Target, a DinB family protein from Cytophagales: MTKQEIIQKLSEGFNIVETTINQSSNDIIFQQKDNKWSAVQNVQHLILSVKPLNLAFTLPNFALLFFGKLNRNPRNYEEMVNKYHQKLAEGGVSTEQFTPKKELLNREDLIGQFRKVNEIFLKKVNDFTEEDLDKYLLPHPLLGKLTIREMLYFTIYHTLHHHKAILFQVGRD

Starting minibinder, 80 residues: MSSKEVIKELIEAIEEMKKDNKGDPVLAFVLELEKNWVQDKFEEIVSSDSEDSEEEMEELIEEAIAFLALLKKYLKKKKR

Predicted complex (target, then binder):
Amino acid sequence: MTKQEIIQKLSEGFNIVETTINQSSNDIIFQQKDNKWSAVQNVQHLILSVKPLNLAFTLPNFALLFFGKLNRNPRNYEEMVNKYHQKLAEGGVSTEQFTPKKELLNREDLIGQFRKVNEIFLKKVNDFTEEDLDKYLLPHPLLGKLTIREMLYFTIYHTLHHHKAILFQVGRD
Amino acid sequence: MSSKEVIKELIEAIEEMKKDNKGDPVLAFVLELEKNWVQDKFEEIVSSDSEDSEEEMEELIEEAIAFLALLKKYLKKKKR
Repeated sequence: MTKQEIIQKLSEGFNIVETTINQSSNDIIFQQKDNKWSAVQNVQHLILSVKPLNLAFTLPNFALLFFGKLNRNPRNYEEMVNKYHQKLAEGGVSTEQFTPKKELLNREDLIGQFRKVNEIFLKKVNDFTEEDLDKYLLPHPLLGKLTIREMLYFTIYHTLHHHKAILFQVGRD
Repeated sequence: MSSKEVIKELIEAIEEMKKDNKGDPVLAFVLELEKNWVQDKFEEIVSSDSEDSEEEMEELIEEAIAFLALLKKYLKKKKR
């Protein structure tokens, strides 16, 4: 995918998550079925997942070179999806840093934070050139050191993955 | 020394370098990112039901050493 295709897919994923929350009642978005994260907990997890990327993207590009250069073939979107599922099947789990907090925001604050963090993210993604997306690595706790493009592929799929969990919790799966 | 002991020593080395470079916010943040990644990856490998656990430990060690080597080379040039 090109940078512009990635931005479009990220924006579509973020919008459908927000739409699903806004179309569901307050009681439904806070409930938990089958001892799984509620809809609002899934949104909070998505916020917690993007925030570290926004911080890392504040680094000047030369600083990213300390994470090394790719020593393998870059993965396409499908290969990144497959790698993520492989790691989940091997027992990969969310760390405490990415686990939703017990005290949950109300709907307005949650959607406001989700919108804000993702607007910042899309702006920073747009500031990279196409070449920069393949040049630099960032570390991922589950997937290892990824190119920025690979990290963005993961973010696209991760958003859709948790949207599916949201649909289950709100009864629209 | 076991792979787990080597990783713990590498985490301490990264933390010491972060403390030694508190006056450079870019380097301090890069070191914080590397430390957190090494810690999180180590915890993932330990908790994983993977048959490749030892190989993943060795790869983590190699990547952390490569990071430290690049940073030490940069700091040597910076002092000149």

The site combined a hydrophobic, largely helical patch of the target (Leu55, Ala56, Leu59, Pro60, Phe66 and Phe67) with a stretch from Pro139 to Lys145. Helix 2 of the starting binder lay across both, while side chains from helix 3 gathered around target Phe66.

Nothing was measured in the lab: all structures and outcomes were computed predictions.

## Mutant 1: F67M

Binder Phe67, on helix 3, rested against target Phe66 and Phe67. When F67M was examined, predicted binding was greatly diminished. The mutant could not be placed reliably on the target, suggesting that a flexible methionine could not stand in for a flat ring in this aromatic cluster.

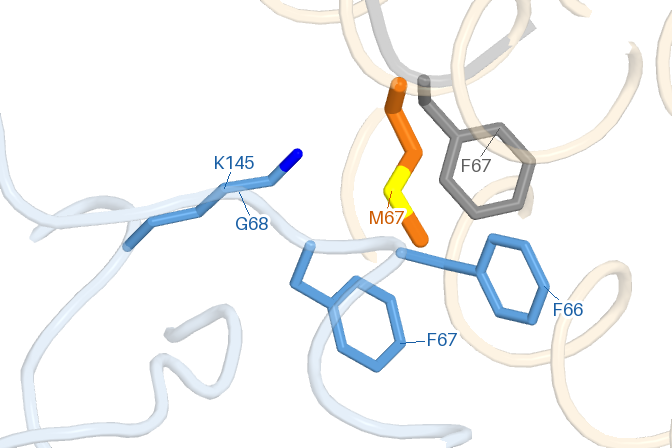
F67M overlaid on the earlier design's pose, with the old side chain gray, the new one orange, and target Phe66, Phe67, Gly68 and Lys145 blue. In every panel, a dashed line is a polar contact in that particular model; the text follows the consensus of the predictions, so the two can differ.

## Mutant 2: W37M

Binder Trp37, on helix 2, lay against target Pro139 and Lys145 and hydrogen-bonded to the His140 backbone. Frankly, W37M looked like a large step backward in the prediction. No dependable pose emerged, probably because methionine offered neither the broad indole surface nor its hydrogen-bond donor.

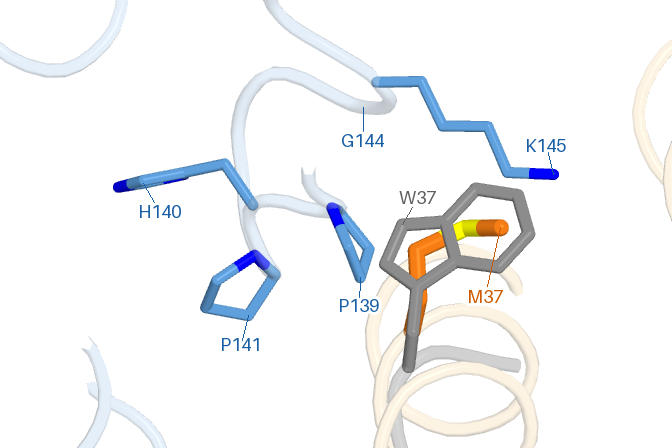
W37M beside target Pro139, His140 and Lys145.

## Mutant 3: L70R

Binder Leu70, on helix 3, touched target Phe66. As modelled, L70R was a large gain for binding, and this mutant became the parent sequence. Arginine still packed against Phe66 and added a hydrogen bond to its backbone. A long side chain with a polar tip can do both jobs, which apparently outweighed the nearby positive charge of target Lys145.

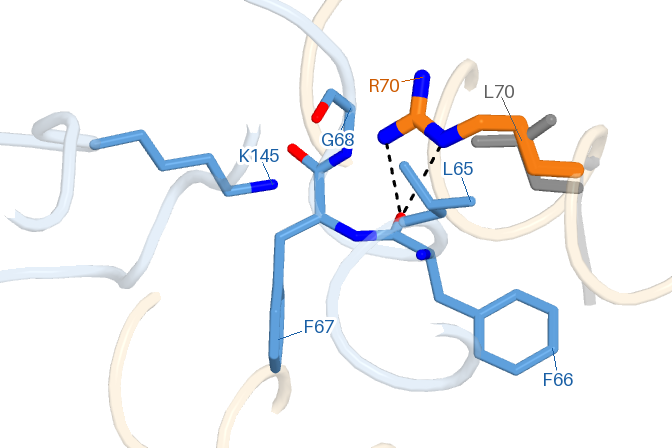
L70R with target Leu65 through Gly68 and Lys145.

## Mutant 4: K41V

Binder Lys41, on helix 2, sat near the like charge of target Lys87. Under K41V, predicted binding was essentially unaffected, and the replacement was not kept. Valine met target Pro141 and binder Trp37 gained packing against target His140, while binder Tyr74 left target Phe62. These shifts may have cancelled out.

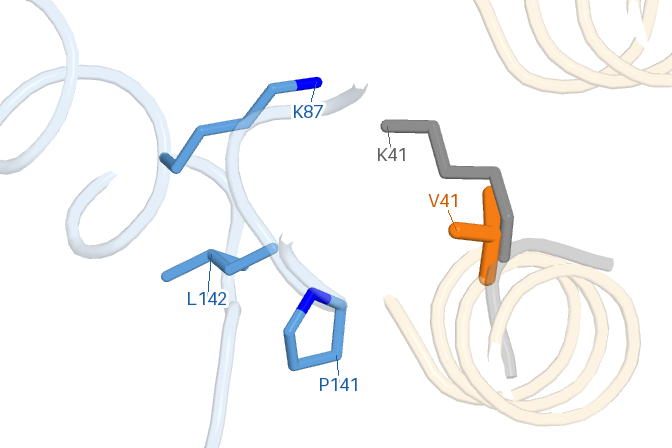
K41V near target Lys87, Pro141 and Leu142.

## Mutant 5: E63K

Binder Glu63, on helix 3, only grazed target Lys145. In the model, E63K appeared to leave the binder much worse at binding. The lysine found no stable partner. So light a contact hardly explained the loss, but charges act over a distance, and attraction to Lys145 may have turned into repulsion.

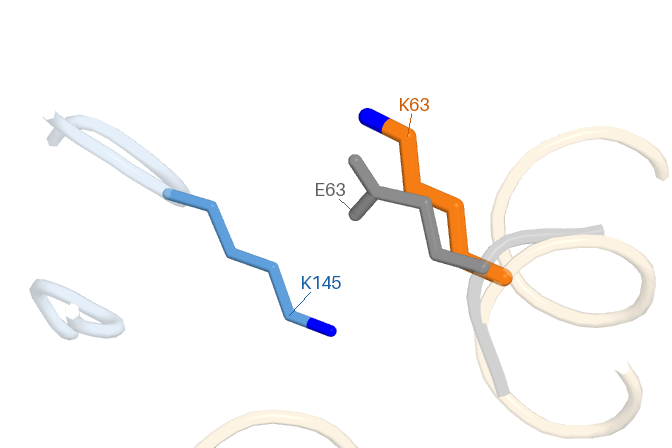
E63K and target Lys145.

## Mutant 6: R70I

Binder Arg70 held target Phe66 through packing and a backbone hydrogen bond. With R70I, computed binding was sharply diminished. Isoleucine kept the packing, but its side chain could not donate the bond, and binder Tyr74 lost target Phe62. As with the original leucine, hydrophobic contact alone seemed a poor substitute.

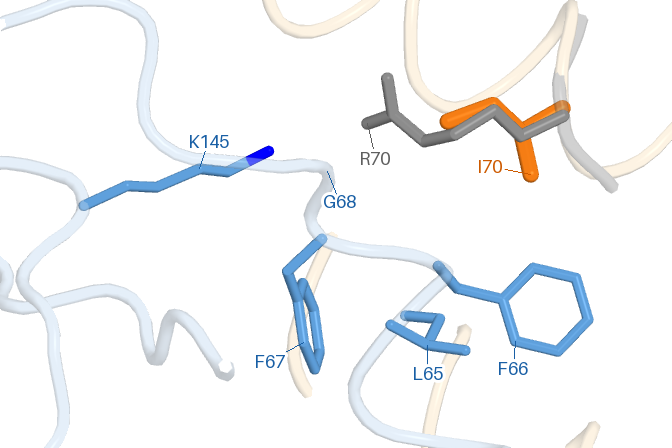
R70I beside target Phe66 and its neighbours.

## Mutant 7: R70K

R70K preserved the charge of binder Arg70, the hydrogen-bond partner of target Phe66. The mutant looked like a major step backward for predicted binding. Lysine still touched Phe66 but bonded to the backbone of target Leu65 instead. Arginine's reach and bonding geometry therefore seemed to matter more than its charge.

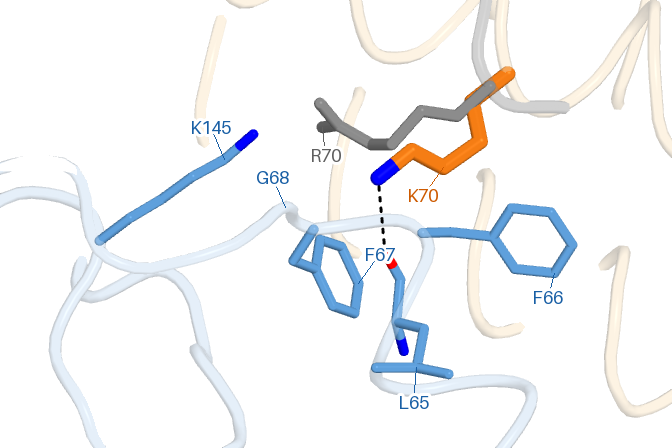
R70K with target Leu65, Phe66 and Lys145.

## Mutant 8: V30M/L33M/R70E

On helix 2, binder Val30 contacted target Leu59, Phe66 and Phe67, and binder Leu33 shared that Phe67. Binder Arg70 bonded to the target Phe66 backbone. Going by the prediction, V30M/L33M/R70E was a heavy loss for binding. No trustworthy pose remained. Crowding in the hydrophobic patch and removal of the hydrogen bond were both plausible causes, but no replacement could be singled out.

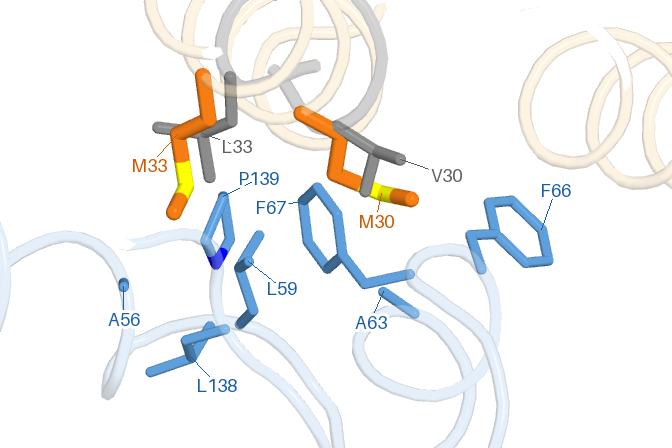
V30M/L33M facing target Ala56, Leu59, Phe66, Phe67 and Pro139.

## Mutant 9: E56A

Binder Glu56, on helix 3, had paired with target Lys87 in the starting design but had no persistent contact in the parent sequence. Under E56A, expected binding was about the same, and glutamate stayed. Alanine had no steady partner either, consistent with a position that contributed little.

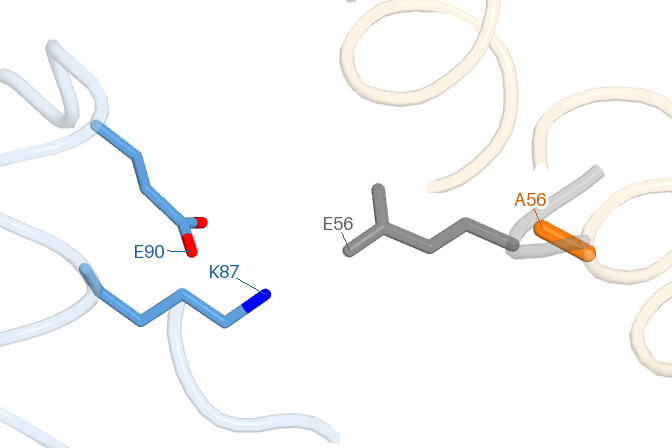
E56A with target Lys87 and Glu90.

## Mutant 10: E34D

Binder Glu34, on helix 2, formed a salt bridge with target Lys145. In the model, E34D appeared to make the binder far worse at binding. Aspartate kept the bridge and touched target Phe67, while binder Asp40 gained contact with target Thr95. These contacts did not explain the loss, though the shorter side chain may have held its charge too near the hydrophobic patch.

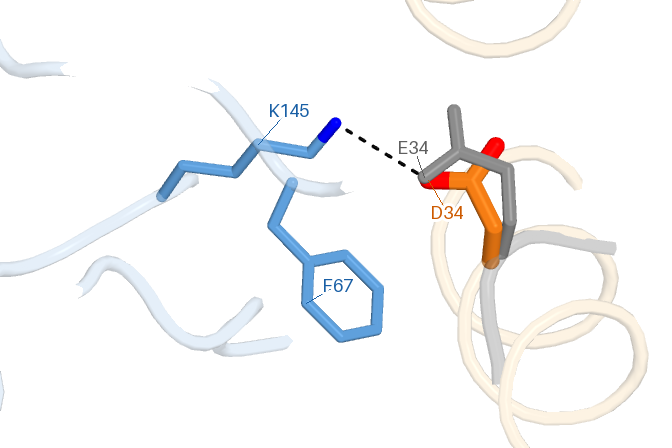
E34D alongside target Phe67 and Lys145.

## Mutant 11: L33N

Binder Leu33 leaned on target Phe67. When L33N was examined, modelled binding was strongly diminished. Asparagine still reached that ring, but binder Val30 lost target Leu59, and binder Phe67 lost target Phe67. A polar amide in this oily patch probably unsettled the surrounding packing.

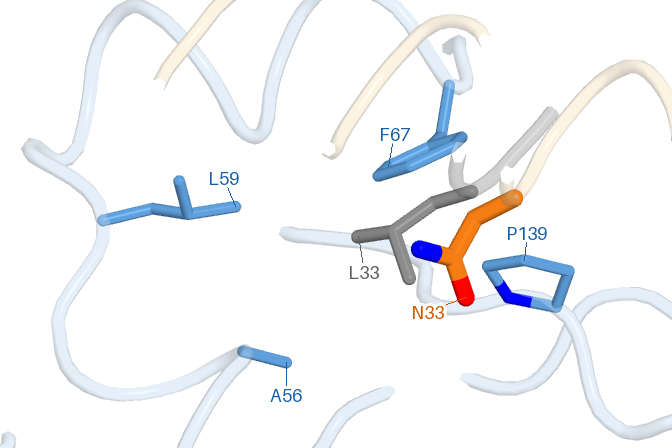
L33N among target Ala56, Leu59, Phe67 and Pro139.

## Mutant 12: L71M

Binder Leu71, on helix 3, sat against target Phe66. The L71M mutant looked like an improvement in predicted binding and became the parent sequence. Methionine kept the same partner, binder Glu44 gained target Leu142, and binder Tyr74 lost target Phe62. The unbranched chain may have fitted the ring more comfortably, although the contacts gave no clear explanation.

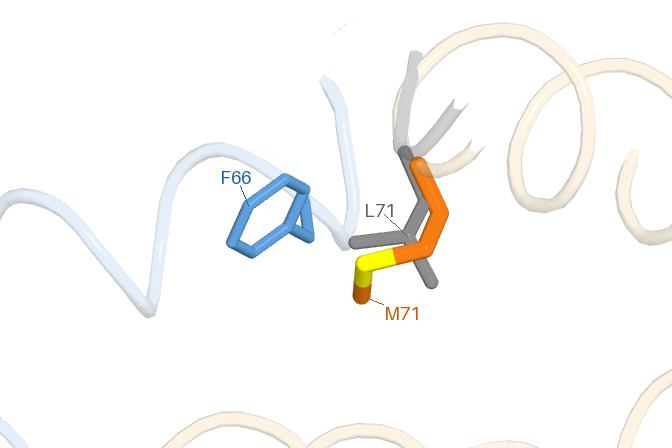
L71M against target Phe66.

## Mutant 13: L27V/R70I/Y74N

Binder Leu27 on helix 2 and Tyr74 on helix 3 both touched target Phe66, while binder Arg70 bonded to its backbone. As computed, L27V/R70I/Y74N was a large loss for binding. Val27 made no lasting contact, Ile70 and Asn74 lay against Phe66, and binder Val30 lost target Ala63. R70I had been very costly alone, so the effect of the other two replacements remained uncertain.

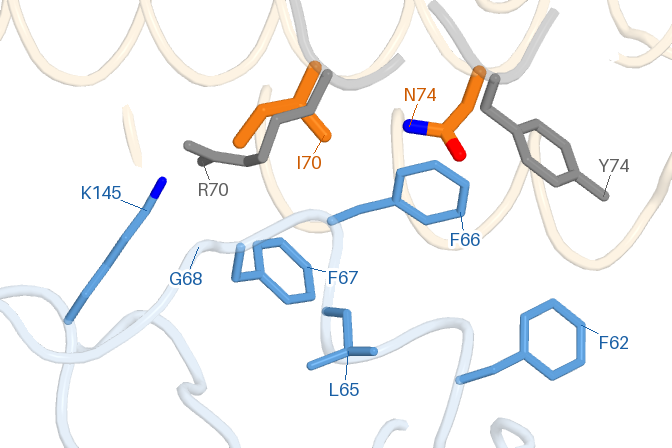
R70I/Y74N with target Phe62, Leu65 and Phe66.

## Mutant 14: K41Q/S50P/K72R

Binder Lys41 lay near target Lys87. On helix 3, binder Ser50 touched target Glu90, and binder Lys72 had no regular partner. Under K41Q/S50P/K72R, predicted binding was better, and all three replacements entered the parent sequence.

Gln41 hydrogen-bonded to the backbone of target Pro141, and binder Trp37 gained target Gly144. Neither Pro50 nor Arg72 engaged the target steadily. Binder Glu44 left target Leu142, and binder Glu56 lost both a salt bridge with target Lys87 and its proximity to the like-charged Glu90. The new hydrogen bond was a plausible contributor, since removing the charge with K41V had made little difference, but K41Q was never tested alone.

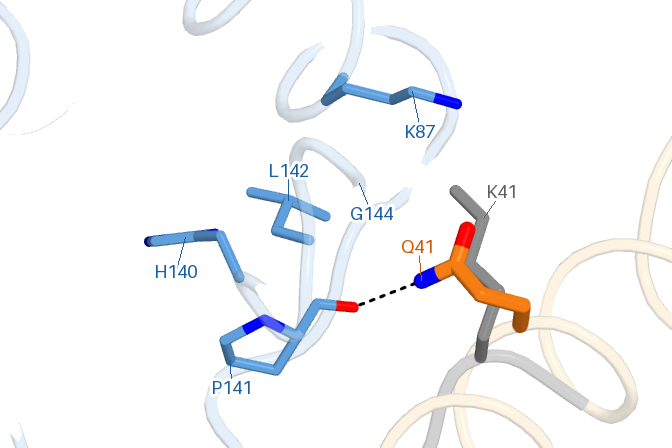
K41Q near target Lys87, Pro141 and Gly144.

## Mutant 15: V30A/L33M/E34Q

Binder Val30 touched target Leu59, Phe66 and Phe67, binder Leu33 touched target Phe67, and binder Glu34 paired with target Lys145. In the model, V30A/L33M/E34Q appeared to leave the binder worse at binding. Ala30 retained only target Phe67, and Gln34 merely brushed that ring and Lys145. Met33 spread across target Ala56, Leu59, Phe67 and Pro139. Its wider reach perhaps failed to offset the lost packing and salt bridge, though the effects could not be separated.

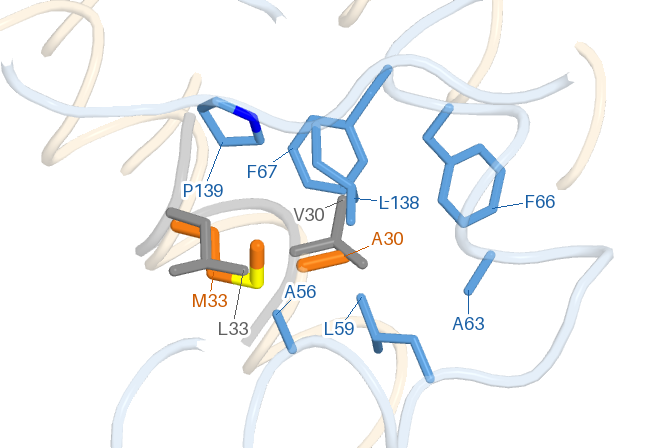
V30A/L33M with target Ala56, Leu59, Phe66, Phe67 and Pro139.

## Mutant 16: R70E

Binder Arg70 packed against and hydrogen-bonded to target Phe66, close to target Lys145. When R70E was examined alone, predicted binding was diminished. Glutamate scarcely reached Phe66 and could not donate the hydrogen bond. Any attraction to Lys145 apparently fell short of compensating.

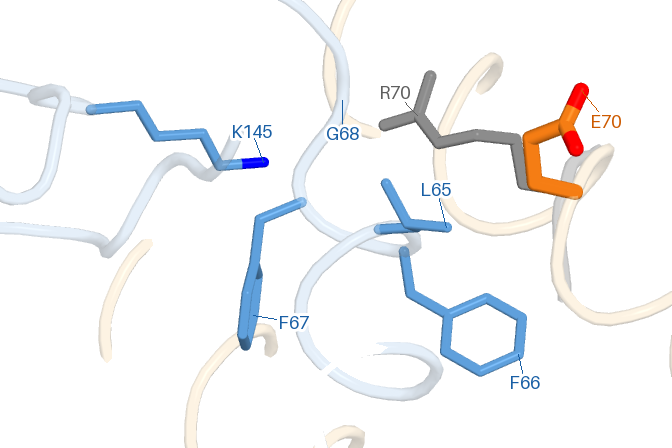
R70E beside target Phe66 and Lys145.

## Mutant 17: V30F

Binder Val30 nestled among target Leu59, Phe66 and Phe67. Frankly, V30F looked like a big step backward in modelled binding. The binder had no convincing placement, most likely because a phenyl ring was too bulky for a space that suited valine.

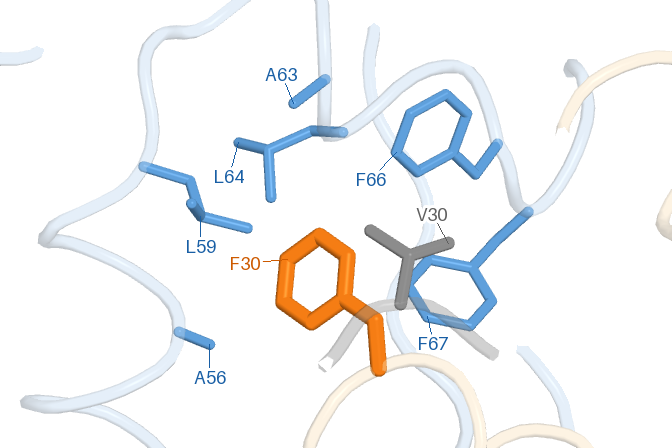
V30F among target Leu59, Ala63, Phe66 and Phe67.

## Mutant 18: D40A

Binder Asp40, on helix 2, made only glancing contact with target Pro141. By the prediction, D40A was a non-event for binding, and it was not carried forward. Alanine settled against Pro141, suggesting that neither the acid nor this small contact mattered much.

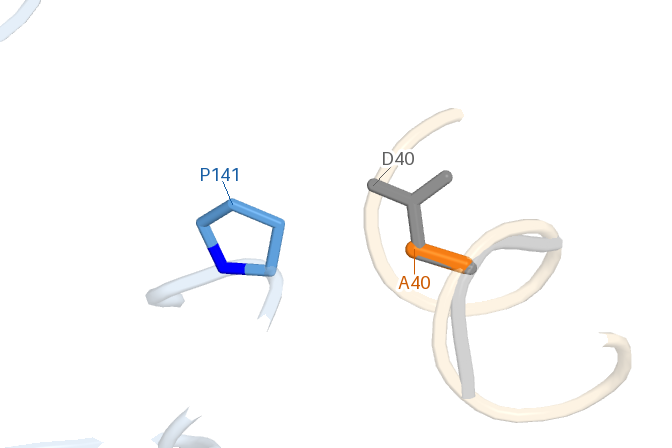
D40A next to target Pro141.

## The best design

Mutant 14 was the best overall. It carried K41Q/S50P/L70R/L71M/K72R relative to the start, had a confidently modelled interface, and was predicted to bind far better than the starting design.

Final sequence: MSSKEVIKELIEAIEEMKKDNKGDPVLAFVLELEKNWVQDQFEEIVSSDPEDSEEEMEELIEEAIAFLARMRKYLKKKKR

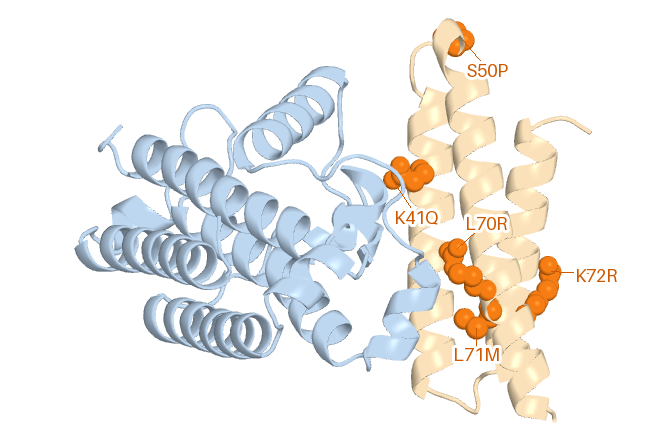
The whole final complex, with the target pale blue, the binder pale orange, and side chains that differ from the start as orange spheres.

## What the target wants from a binder

The predictions favored closely fitted hydrophobic side chains around target Leu59, Phe66 and Phe67: an aromatic ring at binder position 67, a compact valine at 30, a nonpolar leucine at 33, and methionine over leucine at 71. Binder Val26, Leu27, Phe29 and Tyr74 completed this face but were not tested individually.

They also favored side chains that hydrogen-bonded to the target backbone. Binder Trp37 and Arg70 combined such bonds with packing, and no alternative tried matched either. Binder Gln41 fitted the same pattern, on weaker evidence. Near target Lys145, glutamate was preferred at binder positions 34 and 63, both of which formed salt bridges with it in the final model.

Binder positions 40 and 56 tolerated alanine. The binder changes to avoid, according to the predictions, were a bulky ring at 30, a polar amide at 33, a shorter acid at 34, a positive charge at 63, loss of the aromatic ring at 37 or 67, and giving up arginine at 70, even for lysine.